Nanobody design against a HicB family antitoxin

This site on a bacterial HicB family antitoxin poses a problem of mixed chemistry. Arginines and glutamates lie among a few hydrophobic side chains, on both helices and loops, so a binder has to cover the greasy spots while accommodating charges of either sign.

Target sequence: MARSRKPFLMRASSGVMAAVERLAAAELRSVNAQVEILLREALARRGVTPQEDPPPADEPKDEA

Starting nanobody (VHH): QVQLQESGGGLVQPGGSLRLSCAASGSITDSTDVGWYRQAPGKQREPVAISVVGEPPRYAEPVKGRFTISRDNAQNKVYLQMNSLKPEDTAVYYCWLRNIVTLRESWGQGTQVTVSS

Backbone model:
Amino acid sequence: MARSRKPFLMRASSGVMAAVERLAAAELRSVNAQVEILLREALARRGVTPQEDPPPADEPKDEA
Amino acid sequence: QVQLQESGGGLVQPGGSLRLSCAASGSITDSTDVGWYRQAPGKQREPVAISVVGEPPRYAEPVKGRFTISRDNAQNKVYLQMNSLKPEDTAVYYCWLRNIVTLRESWGQGTQVTVSS
Repeated sequence: MARSRKPFLMRASSGVMAAVERLAAAELRSVNAQVEILLREALARRGVTPQEDPPPADEPKDEA
Repeated sequence: QVQLQESGGGLVQPGGSLRLSCAASGSITDSTDVGWYRQAPGKQREPVAISVVGEPPRYAEPVKGRFTISRDNAQNKVYLQMNSLKPEDTAVYYCWLRNIVTLRESWGQGTQVTVSS
């Protein structure tokens, strides 16, 4: 079963992207998968746990 | 924390096959990344096969085409099918999982695979 993924274009500094690419390669993950786990770690530090089955995956977020 | 137990290692001749199994004490779900790592004597532990949820499995270059990771979430098991084994595959093989919701990782104790004439 695949995780639902919403497309988004991010532009980050070359140094950040190079570091993420090195981590992904070292652990046999796509860059996308590596970014997602890094974001989940950052959200966890703020006390935020994303839902695993978000019902309106195809709708734009309409709240702040 | 999930506890992991590997089995299926052993001594095998070059060209042979082995199937490693990993039994997890807790749930393997659609939020669980799974993988196999190995460590040969005198070397650093390295990933061999990684199955990130939502993507095809990825394999280290030396094992592509020969090894296949799979999982059975209903039985809380992860597998590594190893075909066409070579002496350089000799290592201790470790099962790994990470729940992406809780961010907890678990490692097994390892199972020895020895490929020798």

Nothing here is measured: all structures and effects are computational predictions. Numbering runs sequentially along each chain and follows no antibody scheme. Mutations are always in the binder, and each round is compared with the reference, the best design so far.

Round 1 makes S31L, E55D, Y59T and V101G. In the starting binder, S31 hydrogen-bonds to target E52 and V101 packs against it, E55 pairs with target R5 and hydrogen-bonds to target S30, and Y59 grazes target L28. The modelled interface improves, and this becomes the reference. In a shifted pose, L31 lies against target R3 and E52, and binder D30 gains a salt bridge to R3. D55 gives up R5 but hydrogen-bonds to both the side chain and backbone of S30, while T59 and G101 make only glancing contact. The new hold on R3 and S30 may explain the gain, though no mutation is isolated.

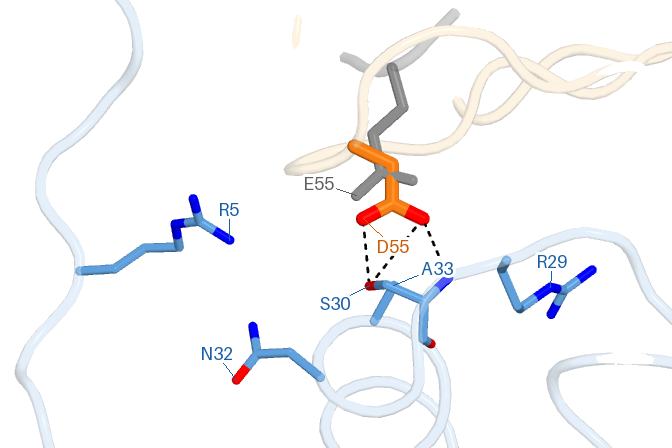
E55D near target R5, R29 and S30, with the old side chain gray, the new one orange and target residues blue. Dashes in these pictures mark polar contacts in a single prediction; the discussion ignores those that don't recur across predictions.

Round 2 tries I50M, G54D, I100A and G101Y. Binder I50 rests on target L28, and the G54 backbone hydrogen-bonds to target R5. I100 packs on target I37 and R40, with a backbone hydrogen bond to R40 that G101 also brushes. The modelled interface deteriorates sharply, and no reliable binding mode emerges. Shrinking I100 could remove hydrophobic cover, and either glycine replacement could strain its loop.

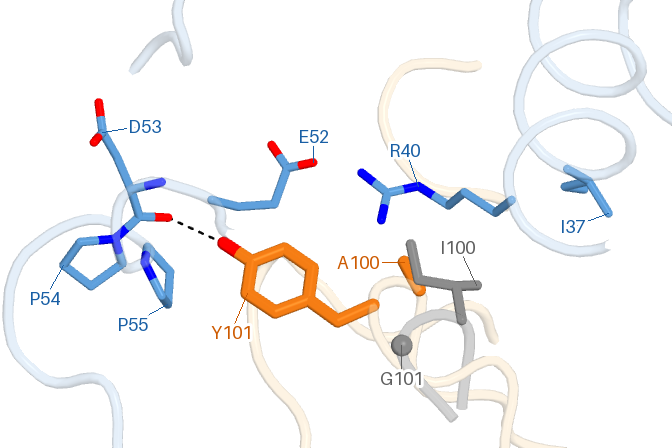
G101Y and I100A with target I37, R40 and E52.

Round 3 pairs V52Y with R98K. Binder V52 touches target R29, while R98 packs on target I37 and sits near the like charge of R29. Here the modelled interface deteriorates. Y52 spreads over target E27, L28 and R29 and hydrogen-bonds to the E27 backbone. Salt bridges form from K98 to target E41 and from binder D33 to R29, but K98 leaves I37 and binder D55 stops packing on target S30. Those losses may outweigh the gains.

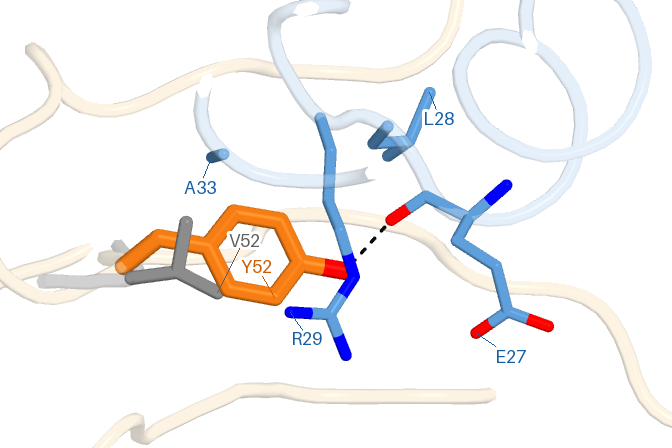
V52Y beside target E27, L28 and R29.

Round 4 combines I50M and V52Y, at binder residues that pack on target L28 and R29 respectively. The modelled interface improves, so both join the round 1 mutations in the reference. M50 stays on L28, and Y52 again covers target E27 to R29 and bonds to the E27 backbone. Binder D33 pairs with R29, and binder R98 with target E41. Tyrosine plausibly suits this loop by offering a broad ring and a hydrogen-bond donor together. Since round 3 also has Y52, the difference lies with M50, the retained R98, or both.

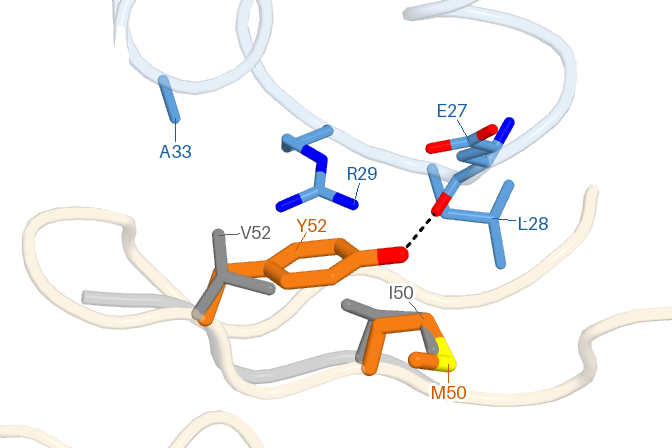
V52Y and I50M against target E27, L28 and R29.

Round 5 brings L31F, D33H, G54A and R98S. Binder L31 packs on target R3 and E52, G54 bonds to target R5 through its backbone, and D33 and R98 pair with target R29 and E41. A large deterioration of the modelled interface follows, with no dependable placement of the binder. Removing the charges behind those salt bridges is a likely contributor.

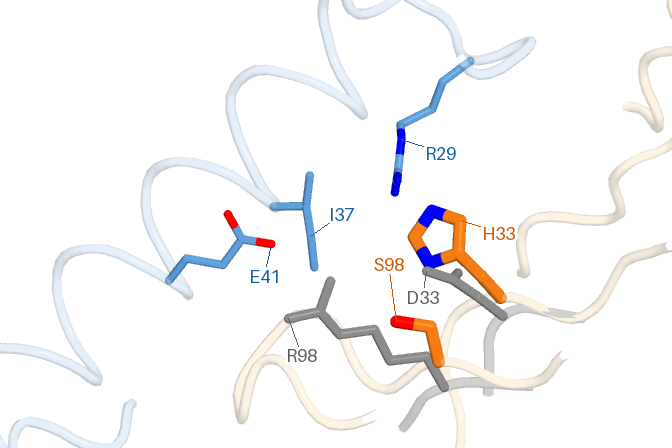
D33H and R98S, overlaid on the reference pose, with target R29, I37 and E41.

In round 6 the mutations are Y52W and G101K. Binder Y52 covers target E27 to R29, and G101 skims target R40, T49 and E52. The modelled interface deteriorates greatly. W52 hydrogen-bonds to the backbones of E27 and L28, and K101 packs on target E52. However, position 52 no longer packs on L28, binder D33 loses R29, and binder I100 leaves target I37. The larger side chains may be displacing their neighbours.

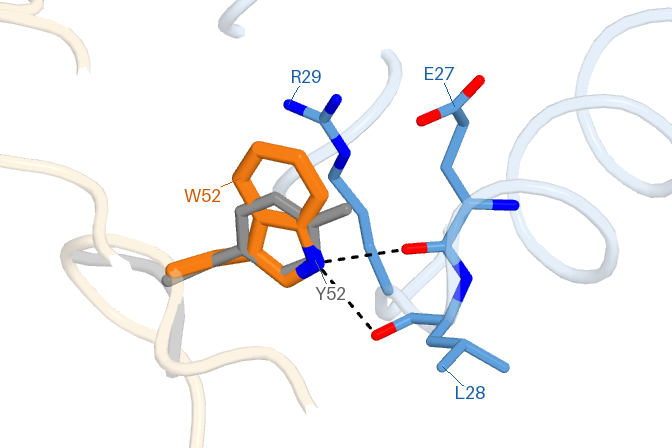
Y52W beside target E27, L28 and R29.

Round 7 makes L31S, T59Y, R98Y and I100T. In the reference, L31 contacts target R3 and E52, T59 grazes target L28, R98 pairs with target E41, and I100 holds target I37 and R40. The result is a steep deterioration of the modelled interface. S31 has no lasting contact, and binder D30 loses R3. Y98 packs on I37 but offers E41 only a neutral hydrogen bond, T100 keeps I37 alone, and Y59 still just grazes L28. The loss of all three arginine contacts, at D30, L31 and I100, probably matters.

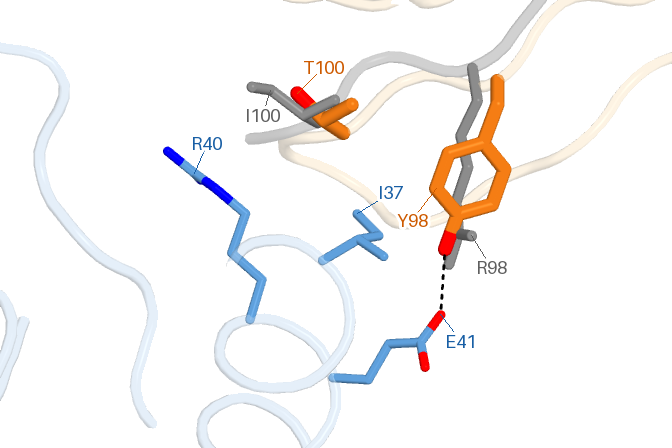
I100T and R98Y with target I37, R40 and E41.

Round 8 tests Y52R and I100T, replacing the binder's ring on target E27 to R29 and its hydrophobic contact with target I37 and R40. The modelled interface deteriorates severely, leaving the pose uncertain. Arginine would bring positive charge up to R29, and threonine offers I37 less nonpolar surface; either could be responsible.

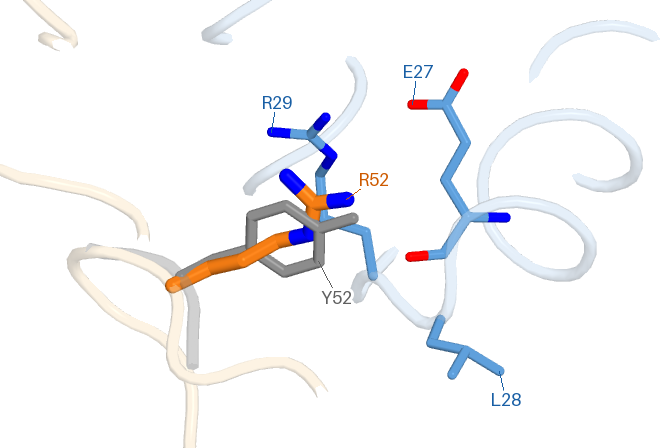
Y52R, overlaid on the reference pose, with target E27, L28 and R29.

Round 9 applies I100D and G101H in CDR3, where I100 lies on target I37 and R40 and G101 lightly meets target R40, T49 and E52. The modelled interface deteriorates by a wide margin. The pose moves, with D100 pairing with target R3 and H101 resting on T49. Binder D30 and L31 both lose R3, and binder D33 loses target R29. The new acid seems to compete for an arginine that CDR1 already engages, while abandoning I37.

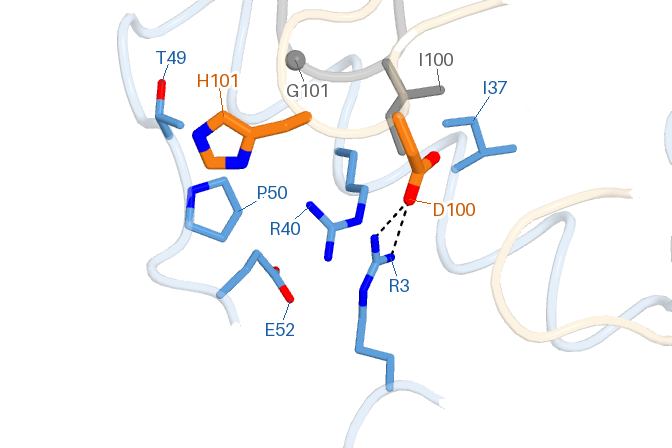
G101H and I100D among target R3, I37, R40 and T49.

D55T and R98I make up round 10. Binder D55 hydrogen-bonds to target S30, and R98 forms a salt bridge with target E41. The modelled interface deteriorates heavily, and the prediction settles on no trustworthy pose. Threonine is probably a poorer acceptor for S30 than a carboxylate, and isoleucine cannot balance the charge of E41.

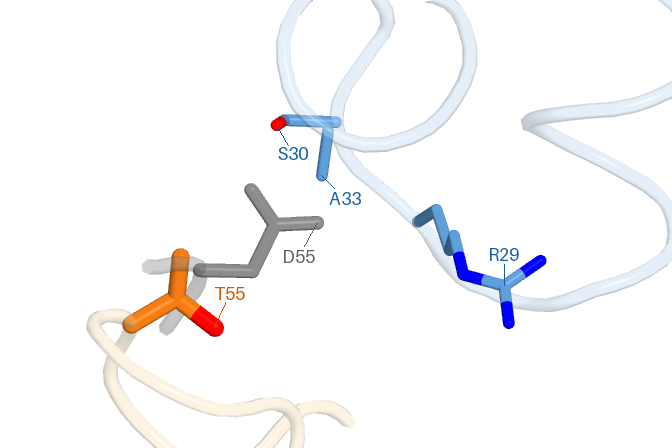
D55T near target R29, S30 and A33.

Round 11 introduces R58D and T59I. Binder R58 lies along target L28, R29 and S30, while T59 only brushes L28. Deterioration of the modelled interface is large, and the docking becomes unreliable. An acid near R29 might look attractive, but R58 serves as a packing surface, which a short aspartate is unlikely to replace.

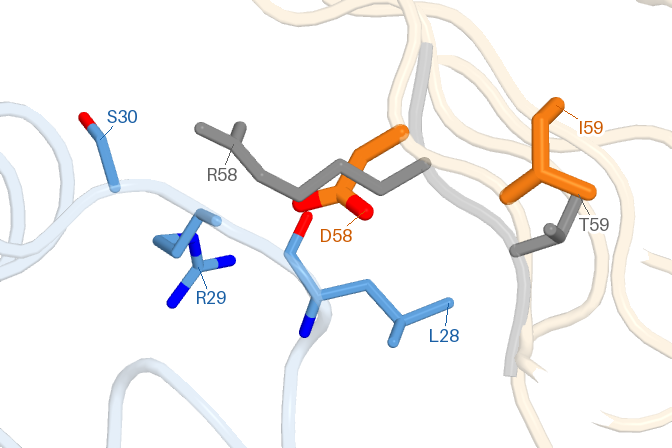
R58D and T59I with target L28, R29 and S30.

Round 12 makes L31I and T59H, where L31 packs on target R3 and E52 and T59 grazes target L28. The modelled interface deteriorates. I31 keeps R3 but loses E52, and H59 remains marginal. Leucine, branching farther from the backbone, may be better shaped to span both partners.

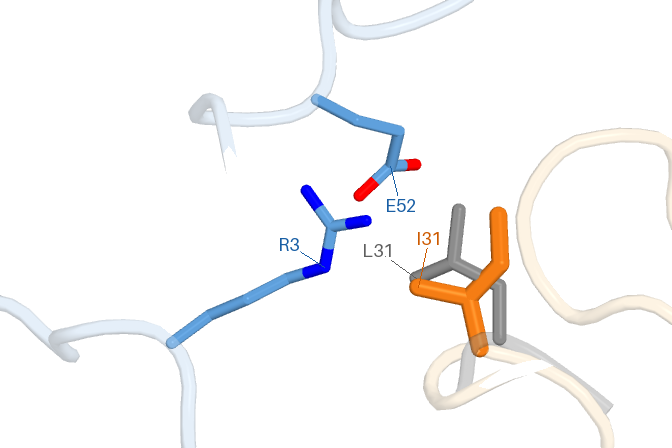
L31I with target R3 and E52.

Round 13 combines M50I, D55E, T59Y and I100T. Binder M50 and, faintly, T59 touch target L28, D55 bonds to target S30, and I100 covers target I37 and R40. The modelled interface deteriorates drastically, with no convincing pose. The first three mutations restore starting residues, which may fit the current arrangement poorly, but their effect cannot be separated from that of I100T.

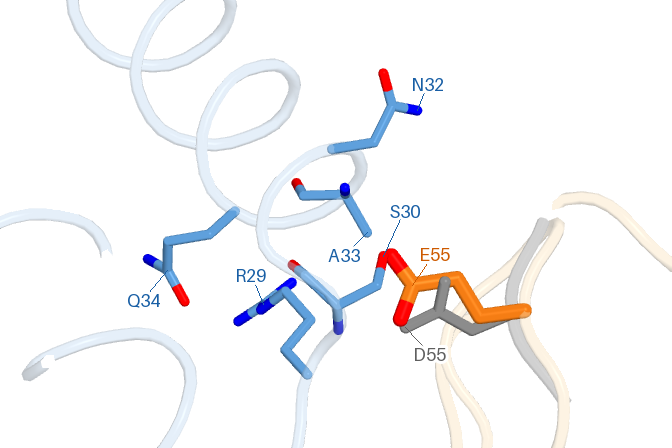
D55E, overlaid on the reference pose, with target R29, S30 and A33.

Round 14 tries D55E, P56S, I100T and G101V. Binder D55 holds target S30, P56 has no persistent partner, I100 packs on target I37 and R40, and G101 skims target R40, T49 and E52. A major deterioration appears in the modelled interface. E55 keeps the hydrogen bonds to S30 but packs on target A33 instead, and S56 and V101 add little. T100 retains only the backbone bond to R40, and binder D33 loses target R29. Preserved hydrogen bonds apparently do not make up for lost packing and charge pairing.

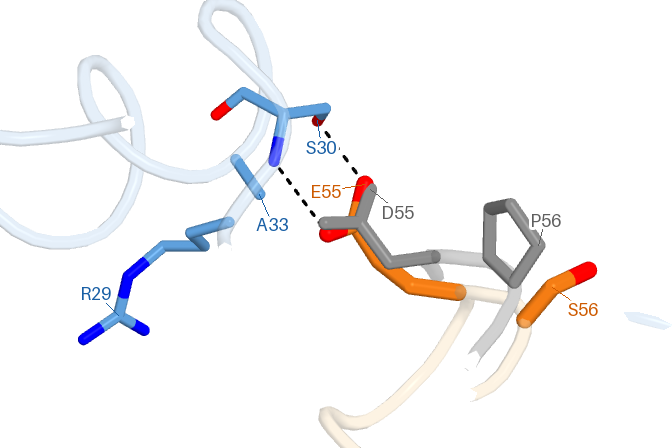
D55E and P56S near target R29, S30 and A33.

In round 15, D30S and L103Y replace the binder's salt bridge to target R3 and its packing on target R40 and E41. The modelled interface deteriorates strongly, and the binder's position is left unresolved. Serine cannot supply the charge, and tyrosine may be too bulky against the helix.

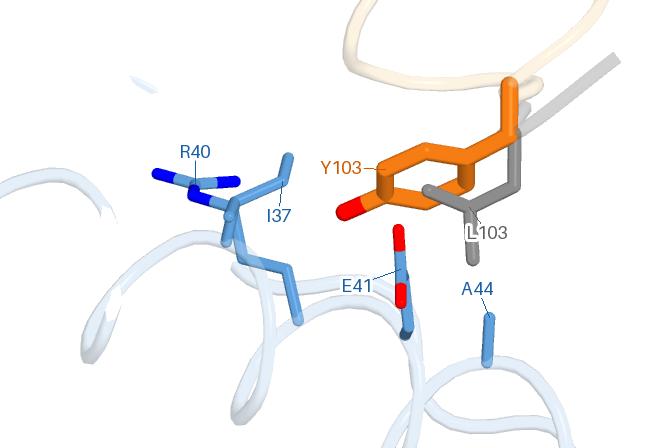
L103Y with target I37, R40, E41 and A44.

Round 16 makes L103G and R104G. Binder L103 rests on target R40 and E41, whereas R104 has no regular contact. The modelled interface deteriorates substantially. Neither glycine holds the target. Leucine probably contributes by covering the aliphatic stems of those charged residues, although adjacent glycines could also loosen CDR3.

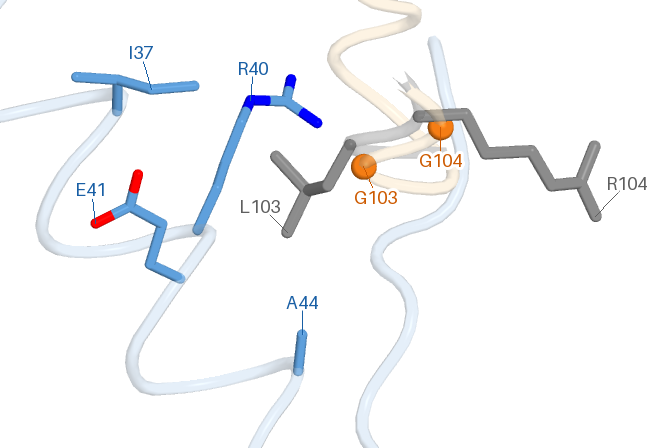
L103G and R104G with target I37, R40, E41 and A44.

Round 17 brings I28L, Y52H, R58Q and I100L. Binder I28 has no stable contact, Y52 spans target E27 to R29, R58 spans target L28 to S30, and I100 lies on target I37 and R40. Despite the fairly conservative mutations, the modelled interface deteriorates markedly. H52 hydrogen-bonds to the E27 backbone and R29 but packs only on R29. Q58 loses S30, L100 loses I37, and binder L28 stays clear of the target. Small packing losses may be adding up.

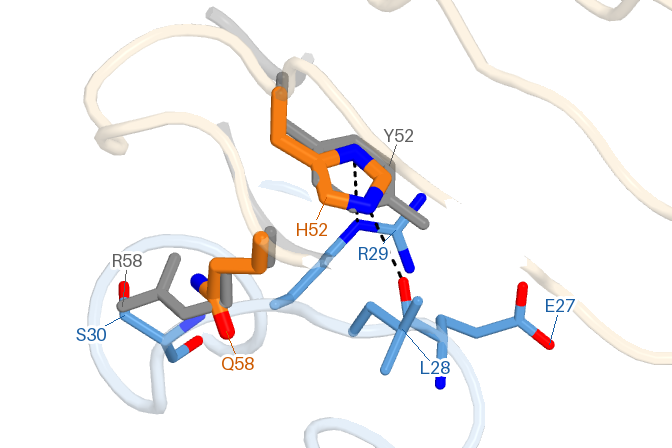
Y52H and R58Q along target E27, L28, R29 and S30.

Round 18 joins L31S, Y52R, D55E and I100T. The old side chains contact, in order, target R3 and E52, E27 to R29, S30, and I37 and R40. The modelled interface deteriorates sharply, and no credible pose remains. Round 8 fares similarly with just Y52R and I100T, so that pair may be enough to explain it.

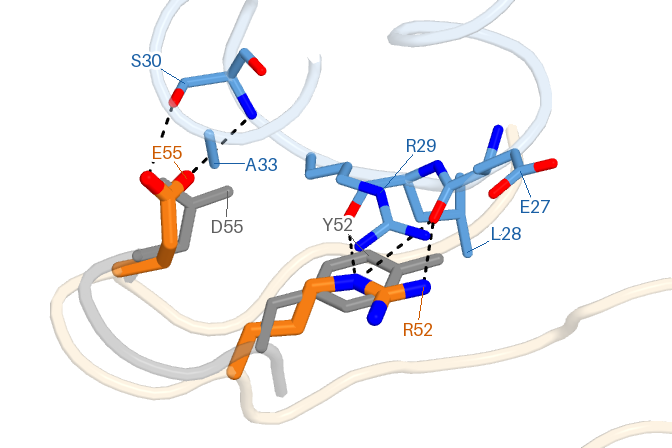
Y52R and D55E with target E27, L28, R29 and S30.

Round 19 tests D30R, L31A, G54R and T59S. Binder D30 pairs with target R3, L31 packs on target R3 and E52, the G54 backbone bonds to target R5, and T59 grazes target L28. The modelled interface deteriorates. In a shifted pose, R30 pairs with target E59 and R54 with target D53, though R54 also presses against the like-charged R5. Binder D55 gains target A33, S59 stays marginal, A31 loses contact, and binder I100 leaves target I37. New salt bridges to the acidic tail may only partly offset these costs.

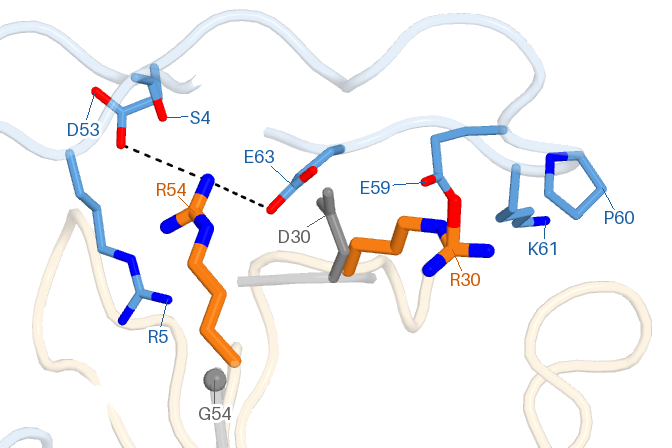
D30R and G54R with target R5, D53 and E59.

The best design overall is that of round 4, carrying S31L, I50M, V52Y, E55D, Y59T and V101G. Its modelled interface is greatly improved over the start, though predicted with only moderate confidence.

Final sequence: QVQLQESGGGLVQPGGSLRLSCAASGSITDLTDVGWYRQAPGKQREPVAMSYVGDPPRTAEPVKGRFTISRDNAQNKVYLQMNSLKPEDTAVYYCWLRNIGTLRESWGQGTQVTVSS

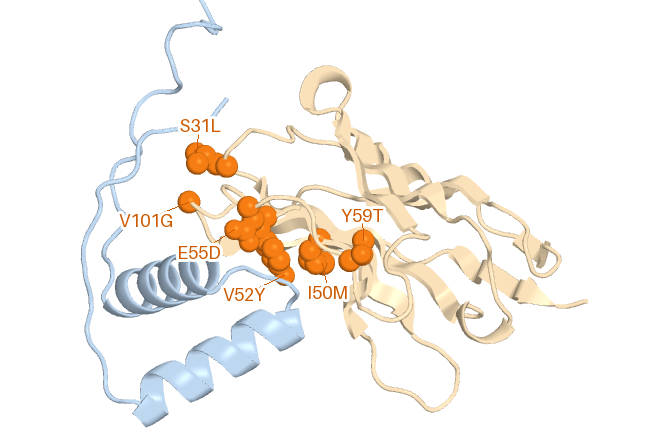
The final complex, with the target pale blue, the binder pale orange and side chains that differ from the start as orange spheres.

Because mutations always come in groups, preferences at single positions are inferences. Around target E27 to S30, the predictions favor broad packing with well-placed hydrogen bonds: binder P47 and M50 on L28, tyrosine at 52, a short acid at 55 for S30, and the long R58 lying alongside. On the target helix bearing I37, R40 and E41, they favor isoleucine at binder 100, leucine at 103, and arginine at 98 to pair with E41. Target R3 and R29 are best met by binder D30 and D33, with leucine at 31 spanning target R3 and E52. Glycine is favored at binder 54, whose backbone meets target R5, and at 101.

The predictions argue against shrinking or polarizing binder 31, 100 and 103, removing the paired charges, or putting arginine at 52 beside target R29. Above all, they disfavor gaining a salt bridge or hydrogen bond at the expense of packing on target L28 and I37.